# A minibinder for a tryptophan loop in a HEPN protein

A tryptophan sits in a loop on the target, a HEPN domain-containing protein from the PVC group, and a helical minibinder of 74 residues gathers around its ring. All structures and binding effects here are predictions from modelled interfaces, not measurements.

Target: MPPLPEDSSGRDSDMRKFAKVEWKRAWLSLESARQLSKSDPNSAASRAYYAVFHGLTAYFALQGKSFTKHTAIRSALHRDLVNTWILSSECGQTFDFLMDLRETGDYGGITQVTEDNANLAIEKANLFLDSIKAASKGLAAMKFTKK

Starting binder: QSPEELANQEAALKVLERFVAGPGTPLSEDDVVALAKAIATPEGKEFLQDVQKNSPDPALVRAILREAYERAQQ

Here is the predicted structure of the unmutated complex.
């Protein structure tokens, strides 16, 4: 469920709940990418991109920000996190690389993601999520209940 | 790049080199101004991103630049 308008006390609680859902999705997407890297590298690349997309969504949700477009969150990453020295420029390059690779894997026609590029995507996505976690006490404190 | 921009970049580099050589020194207001002048332009940001990447302690350099950026916004 996307964030809904509520009174100010309810909105902050909803944004934290949304951030927790998105942060869990980020790590689950990364694990899915690992499971797919050999058998379906195109899908693995897509999952690696969505790992970092959900990670950024969680980060910004804790700041009360949300985005409807992939290009808007990319712009916010560079403007608010990379250009402000919160994250390294490698984080910005990782996001751009994964965004481009996802497009190849999802829409590239006869062009396909290689297993080597899927493995690289997974490695870079993991490092990206570690960087986001290090930059946010709120995300670093999140715990997930096992089923 | 203008001579002023290059001088700002050199001053910022000297601040960063001093902190890498002796961590724990407080970041003075003069240090903040020197760093802020360099990061005020796209060329200065790119220069300092390269300095940070090639530093013996890239995480320390990024933390110093982040602190200077934040203090300059106040």
């Amino acid at each position: 469920m996307p964030p809904l308008p509520e009174d100010s006390s309810g909105r902050d609680s909803d944004m934290r709940k949304f951030a927790k859902v998105e942060w869990k999705r980020a790590w689950l997407s990364l694990e899915s990418a690992r499971q797919l890297s050999k058998s379906d590298p195109n899908s693995a690349a897509s999952r690696a991109y969505y790992a970092v997309f959900h990670g950024l969504t969680a980060y910004f949700a804790l700041q009360g920000k949300s985005f409807t477009k992939h290009t808007a969150i990319r712009s916010a990453l560079h403007r608010d996190l990379v250009n402000t020295w919160i994250l390294s420029s490698e984080c910005g390059q990782t996001f751009d690389f994964l965004m481009d690779l996802r497009e190849t894997g999802d829409y590239g026609g006869i062009t396909q993601v290689t297993e080597d590029n899927a493995n690289l995507a997974i490695e870079k996505a993991n490092l990206f999520l570690d960087s986001i976690k290090a930059a946010s006490k709120g995300l670093a404190a999140m715990k997930f209940t096992k089923k | 790049q203008s001579p002023e921009e290059l001088a700002n970049q050199e001053a910022a580099l000297k601040v960063l080199e001093r902190f890498v050589a002796g961590p724990g020194t407080p970041l003075s207001e003069d240090d903040v101004v020197a760093l802020a002048k360099a990061i005020a332009t796209p060329e200065g940001k790119e220069f300092l991103q390269d300095v940070q990447k090639n530093s013996p302690d890239p995480a320390l350099v990024r933390a110093i630049l982040r602190e200077a950026y934040e203090r300059a916004q106040q």

Initially, binder residues Ile39 (helix 2), Leu48 and Gln49 (helix 3), and Arg62, Leu65, Arg66 and Tyr69 (helix 4) all touch this tryptophan, Trp85. Residues 82 to 90 always belong to the target. Every change is made in the binder's parent sequence, the best design so far, which is replaced only when predicted affinity rises.

## Helices 2 and 3 beside the loop

Problem: What follows from changing lysine 45 to arginine and leucine 48 to methionine?

Solution: Predicted affinity is much higher, and this becomes the parent sequence. Lys45 only grazes Trp85, whereas Arg45 rests against Asn83, perhaps helped by its broad guanidinium group. Position 48 touches Trp85 either way.

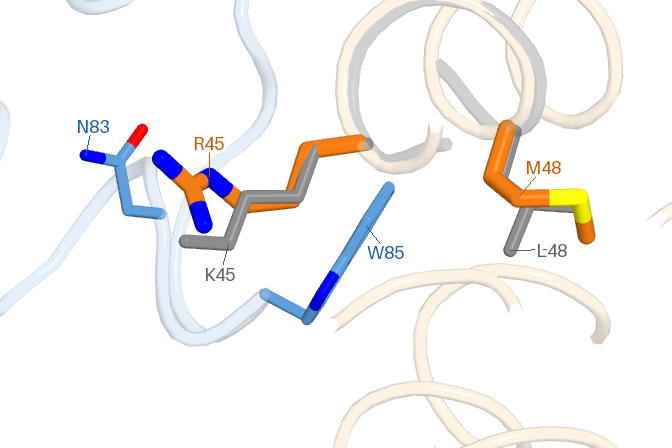
Lysine 45 to arginine and leucine 48 to methionine, with old side chains gray, new ones orange, and target Asn83 and Trp85 blue. Throughout, dashed lines are the polar contacts of just the one model drawn; the text goes by what most predictions agree on, which may be fewer bonds.

Problem: What about isoleucine 39 to methionine, with methionine 48 back to leucine?

Solution: Predicted affinity rises, and both changes are kept. Both positions still contact Trp85, so any improvement may lie in how they fit around the ring.

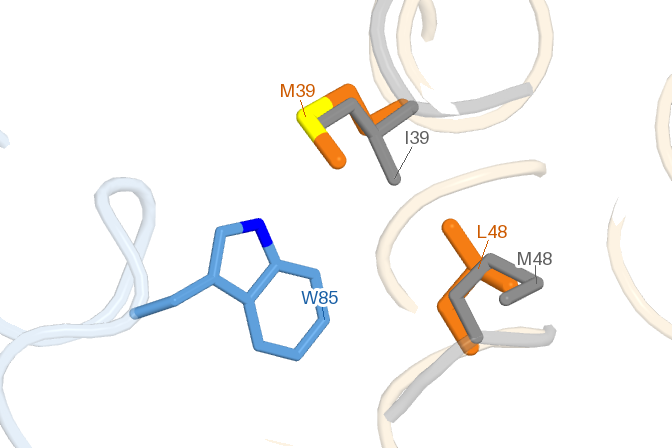
Isoleucine 39 to methionine and methionine 48 to leucine, beside target Trp85.

Problem: How do arginine 45 to lysine and alanine 63 to lysine fare?

Solution: The design has much lower predicted affinity. Lys45 merely brushes Asn83 and Trp85, although Tyr69 gains contact with the ring. Position 63, on helix 4, has no steady contact either way, which suggests that losing Arg45 against Asn83 is the cost.

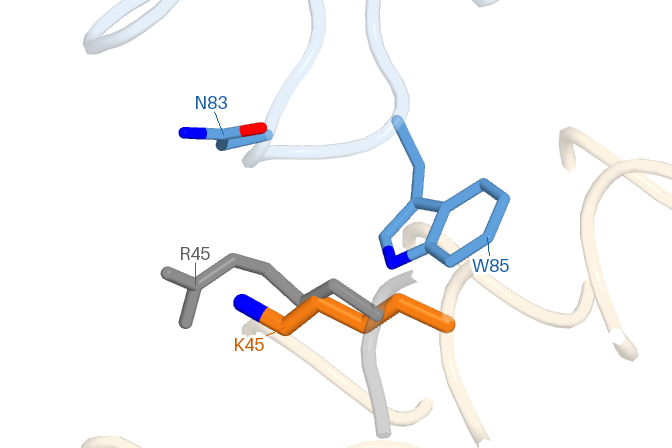
Arginine 45 to lysine, beside target Asn83 and Trp85.

Problem: What comes of glutamine 52 to alanine and lysine 53 to arginine?

Solution: Predicted affinity is lower. Position 52 loses a faint touch on Ser88, and Arg53 picks one up on Ser89. Arg45 also reaches Trp85, and Gln49 hydrogen-bonds to the Ser89 backbone, so the contacts do not explain the decline.

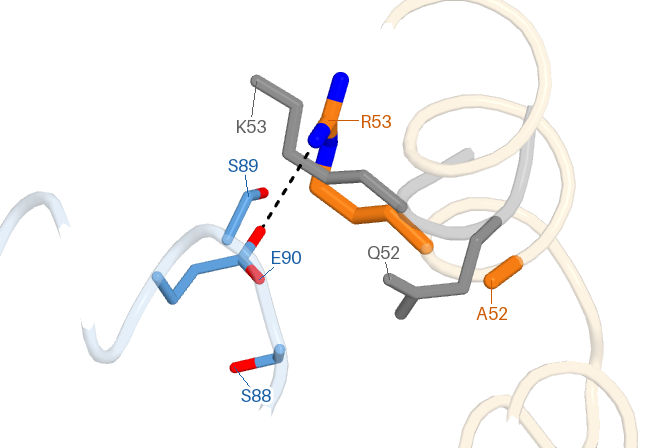
Glutamine 52 to alanine and lysine 53 to arginine, near target Ser88, Ser89 and Glu90.

## Helices 3 and 4 around the ring

Problem: What happens with arginine 45 to histidine and tyrosine 69 to lysine?

Solution: Predicted affinity falls sharply. His45 bonds to the Asn83 backbone and touches Trp85, but Lys69 gives up the tyrosine's contact with Thr84. Met39 leaves Trp85, and Arg66 stops packing against Trp85 and Ile86. New hydrogen bonds, including those from Gln49 and Arg66, apparently cannot replace that packing.

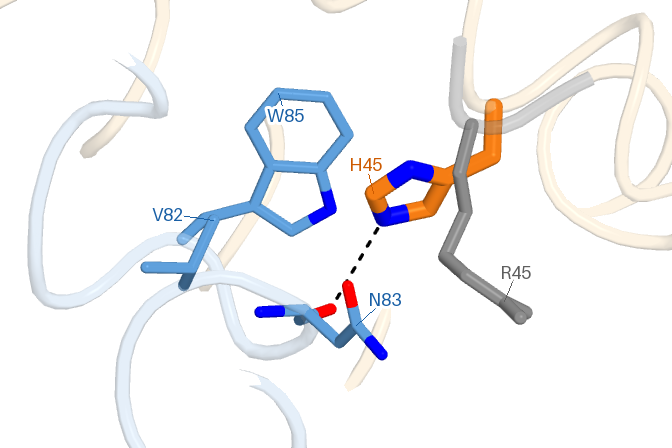
Arginine 45 to histidine, with target Val82, Asn83 and Trp85.

Problem: How about leucine 65 to isoleucine and tyrosine 69 to isoleucine?

Solution: The pair gives much lower predicted affinity, and the binder cannot be placed reliably. In the parent sequence, Leu65 meets Trp85 and Tyr69 meets Thr84. Isoleucine is hydrophobic too, but it branches close to the backbone and may fit poorly.

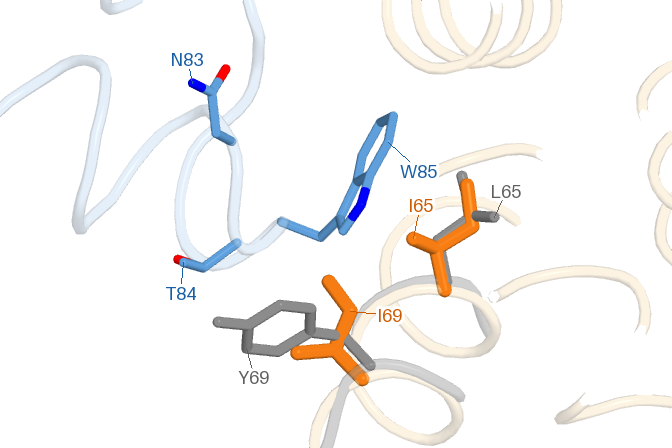
Leucine 65 and tyrosine 69 to isoleucine, laid onto the parent's pose by target Asn83, Thr84 and Trp85.

Problem: What do arginine 45 to leucine and glutamine 49 to arginine do?

Solution: They lower predicted affinity greatly. Leu45 lies against Trp85 instead of Asn83. Arg49 keeps Trp85 and bonds to Asn83 but leaves Ser89. An arginine at 49 seems no substitute for one at 45.

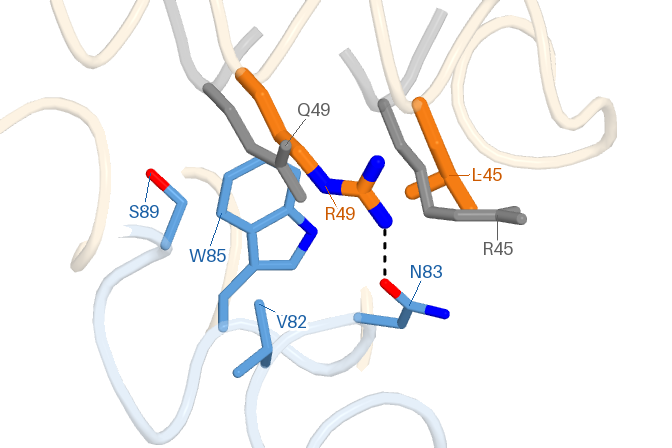
Arginine 45 to leucine and glutamine 49 to arginine, with target Asn83, Trp85 and Ser89.

## The stretch from Trp85 to Ser89

Problem: What results from glutamine 49 to alanine and arginine 62 to lysine?

Solution: Predicted affinity is far lower, with no dependable pose. The parent's Gln49 touches Trp85 and Ser89, while Arg62 touches Trp85 and Ser88 and bonds to the Ile86 backbone. Lysine keeps the charge but may lack the necessary reach.

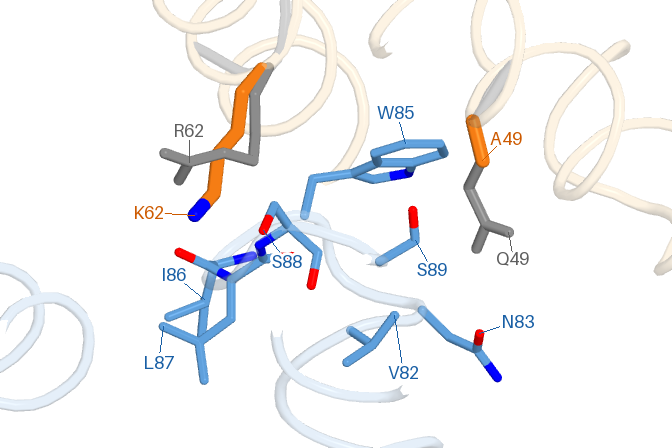
Glutamine 49 to alanine and arginine 62 to lysine, laid onto the parent's pose near target Trp85, Ile86 and Ser89.

Problem: And leucine 48 to lysine with arginine 62 to methionine?

Solution: Predicted affinity drops steeply, and the placement is uncertain. Lysine puts a charge where Leu48 meets Trp85, and methionine cannot donate arginine's hydrogen bond to Ile86. Either could be responsible.

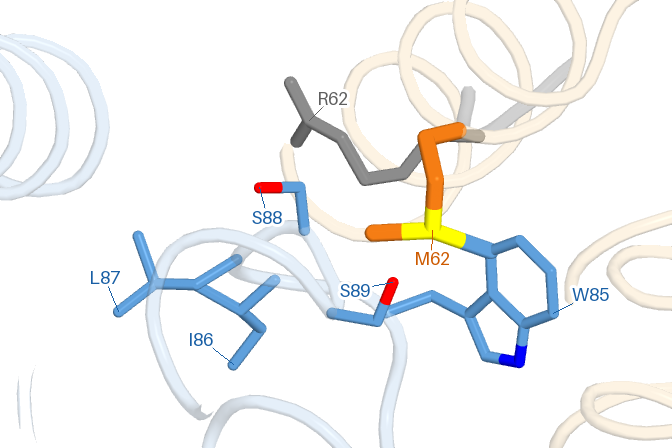
Arginine 62 to methionine, beside target Trp85 through Ser89.

Problem: How does a design with glutamine 52 to leucine and arginine 62 to tyrosine compare?

Solution: Its predicted affinity is much lower, and no convincing pose emerges. Gln52 only skims Ser88, so the likelier cause is a rigid ring replacing flexible Arg62 along the loop.

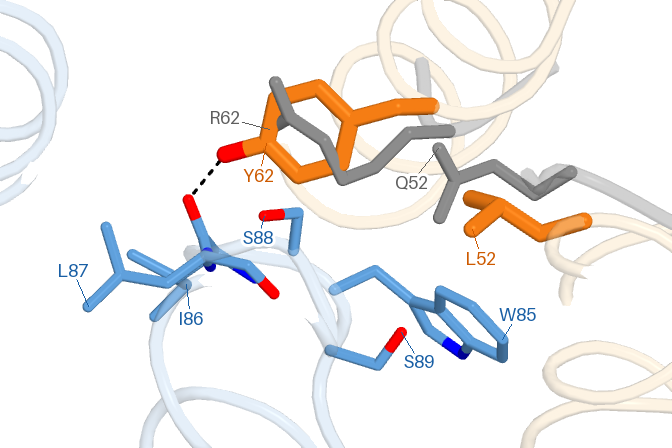
Glutamine 52 to leucine and arginine 62 to tyrosine, beside target Trp85 through Ser89.

Problem: What if glutamine 49 to alanine comes with alanine 63 to arginine?

Solution: Predicted affinity is lower. Ala49 keeps Trp85 but loses Ser89, and position 63 still makes no steady contact. Although Arg62 gains a bond to the Trp85 backbone, alanine is probably too short at 49.

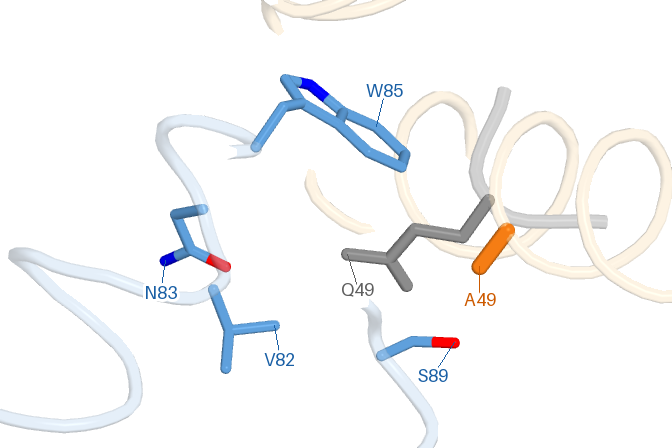
Glutamine 49 to alanine, with target Val82, Trp85 and Ser89.

Problem: Where do glutamine 49 to histidine and glutamine 52 to alanine lead?

Solution: Predicted affinity is higher, making this the parent sequence. His49 retains Trp85 and Ser89, adds Val82 and Ser88, and hydrogen-bonds to the backbones of Val82 and Ser89. Its compact polar ring plausibly bridges the loop's two ends, while Ala52 gives up only a faint touch on Ser88. Elsewhere, Arg45 gains Trp85 and Lys53 meets Glu90, as Arg62 and Arg66 leave Trp85.

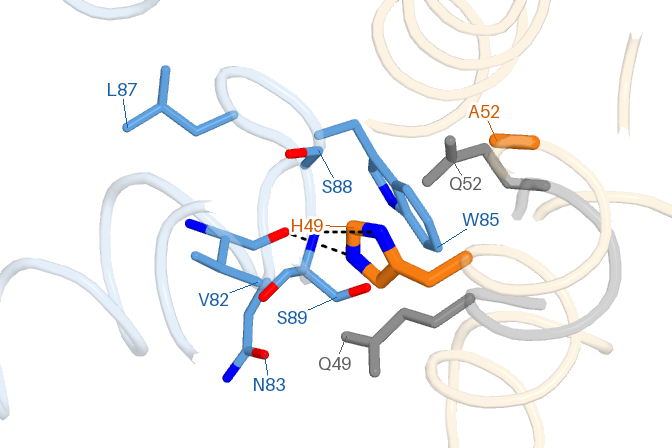
Glutamine 49 to histidine and glutamine 52 to alanine, with target Val82, Trp85, Ser88 and Ser89.

## The Glu90 edge and the hydrophobic center

Problem: What is the effect of lysine 53 to alanine and arginine 62 to glutamine?

Solution: Predicted affinity declines. Gln62 keeps Ser88 and adds bonds to the Trp85 and Leu87 backbones, but Ala53 loses Glu90. Lost charge attraction may outweigh the new bonds.

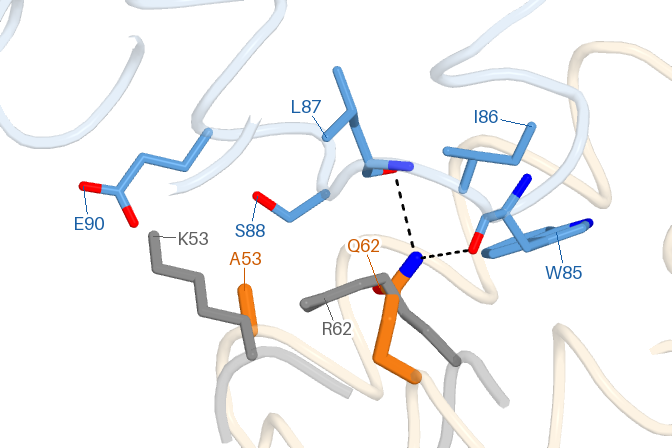
Lysine 53 to alanine and arginine 62 to glutamine, with target Trp85, Leu87, Ser88 and Glu90.

Problem: What about leucine 65 to serine and arginine 66 to tyrosine?

Solution: Much lower predicted affinity follows, without a reliable pose. Serine probably covers Trp85 less well than Leu65, and tyrosine may not reproduce Arg66's hydrogen bonds to Thr84 or its contact with Ile86.

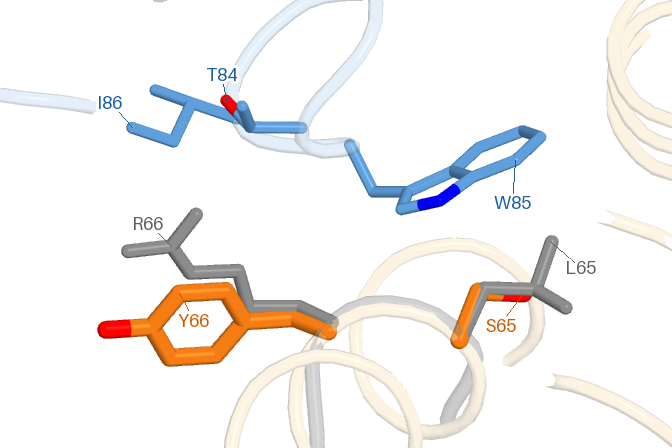
Leucine 65 to serine and arginine 66 to tyrosine, laid onto the parent's pose by target Thr84, Trp85 and Ile86.

Problem: How do lysine 53 to glutamine and leucine 65 to phenylalanine fare?

Solution: Predicted affinity is far lower, and the binder's position is unresolved. Glutamine removes the charge facing Glu90, and phenylalanine may crowd Trp85 where leucine fits.

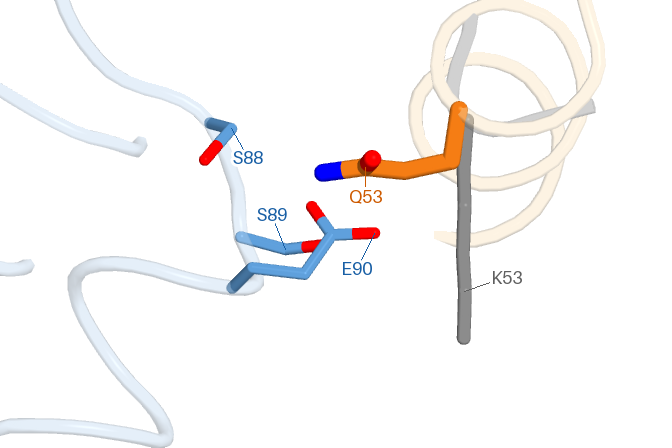
Lysine 53 to glutamine, laid onto the parent's pose near target Ser88, Ser89 and Glu90.

Problem: What happens with leucine 48 to asparagine and lysine 53 to alanine?

Solution: Predicted affinity falls a long way, and the binder adopts a different pose. Asn48 bonds to target Tyr107, while Ala53 touches target Tyr50 and makes a backbone hydrogen bond to target Arg47. Losing the contacts with Trp85 and Glu90 may release it from the loop.

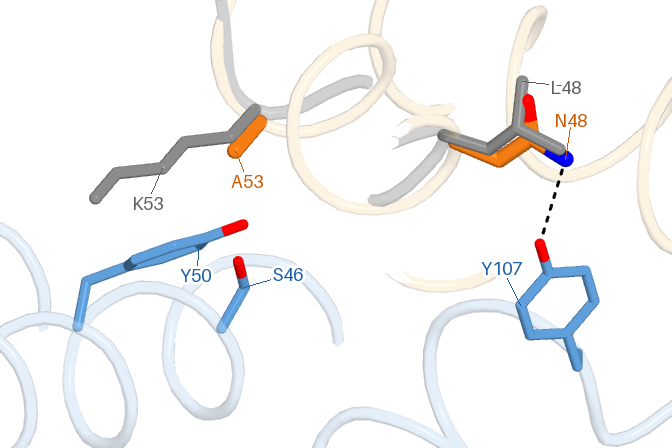
Leucine 48 to asparagine and lysine 53 to alanine, with the old binder laid onto the new pose by target Ser46, Tyr50 and Tyr107.

## The whole interface

The best design carries isoleucine 39 to methionine, lysine 45 to arginine, glutamine 49 to histidine and glutamine 52 to alanine. Its predicted affinity is much higher than the starting binder's, and its interface is modelled with confidence.

Final binder: QSPEELANQEAALKVLERFVAGPGTPLSEDDVVALAKAMATPEGREFLHDVAKNSPDPALVRAILREAYERAQQ

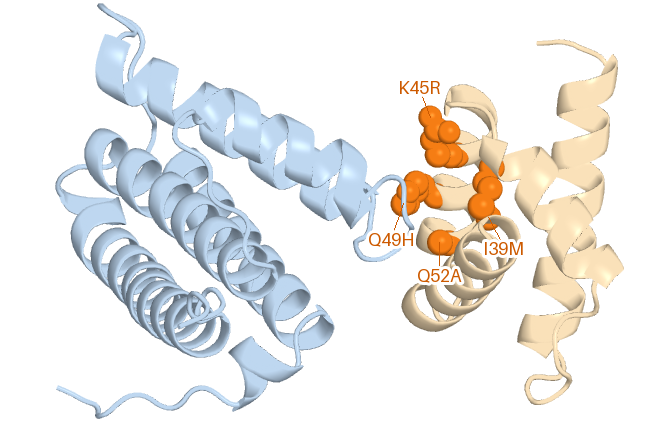
The final complex, with the target pale blue, the binder pale orange, and side chains that differ from the start as orange spheres.

The predictions favor a hydrophobic cradle for target Trp85, built from binder Met39, Leu48, Leu65 and Tyr69. Around it they favor polar binder side chains with reach: Arg45 against Asn83, His49 bonding to the Val82 and Ser89 backbones, Lys53 by Glu90, Arg62 against Ser88 and Arg66 bonding to Thr84.

Because the changes come in pairs, each residue's role is an inference. With that caution, the predictions argue against replacing Arg45, Lys53, Arg62 or Tyr69, putting polar residues at 48, using alanine or arginine at 49, or altering the size or branching of Leu65. They also disfavor trading packing around the tryptophan for extra hydrogen bonds.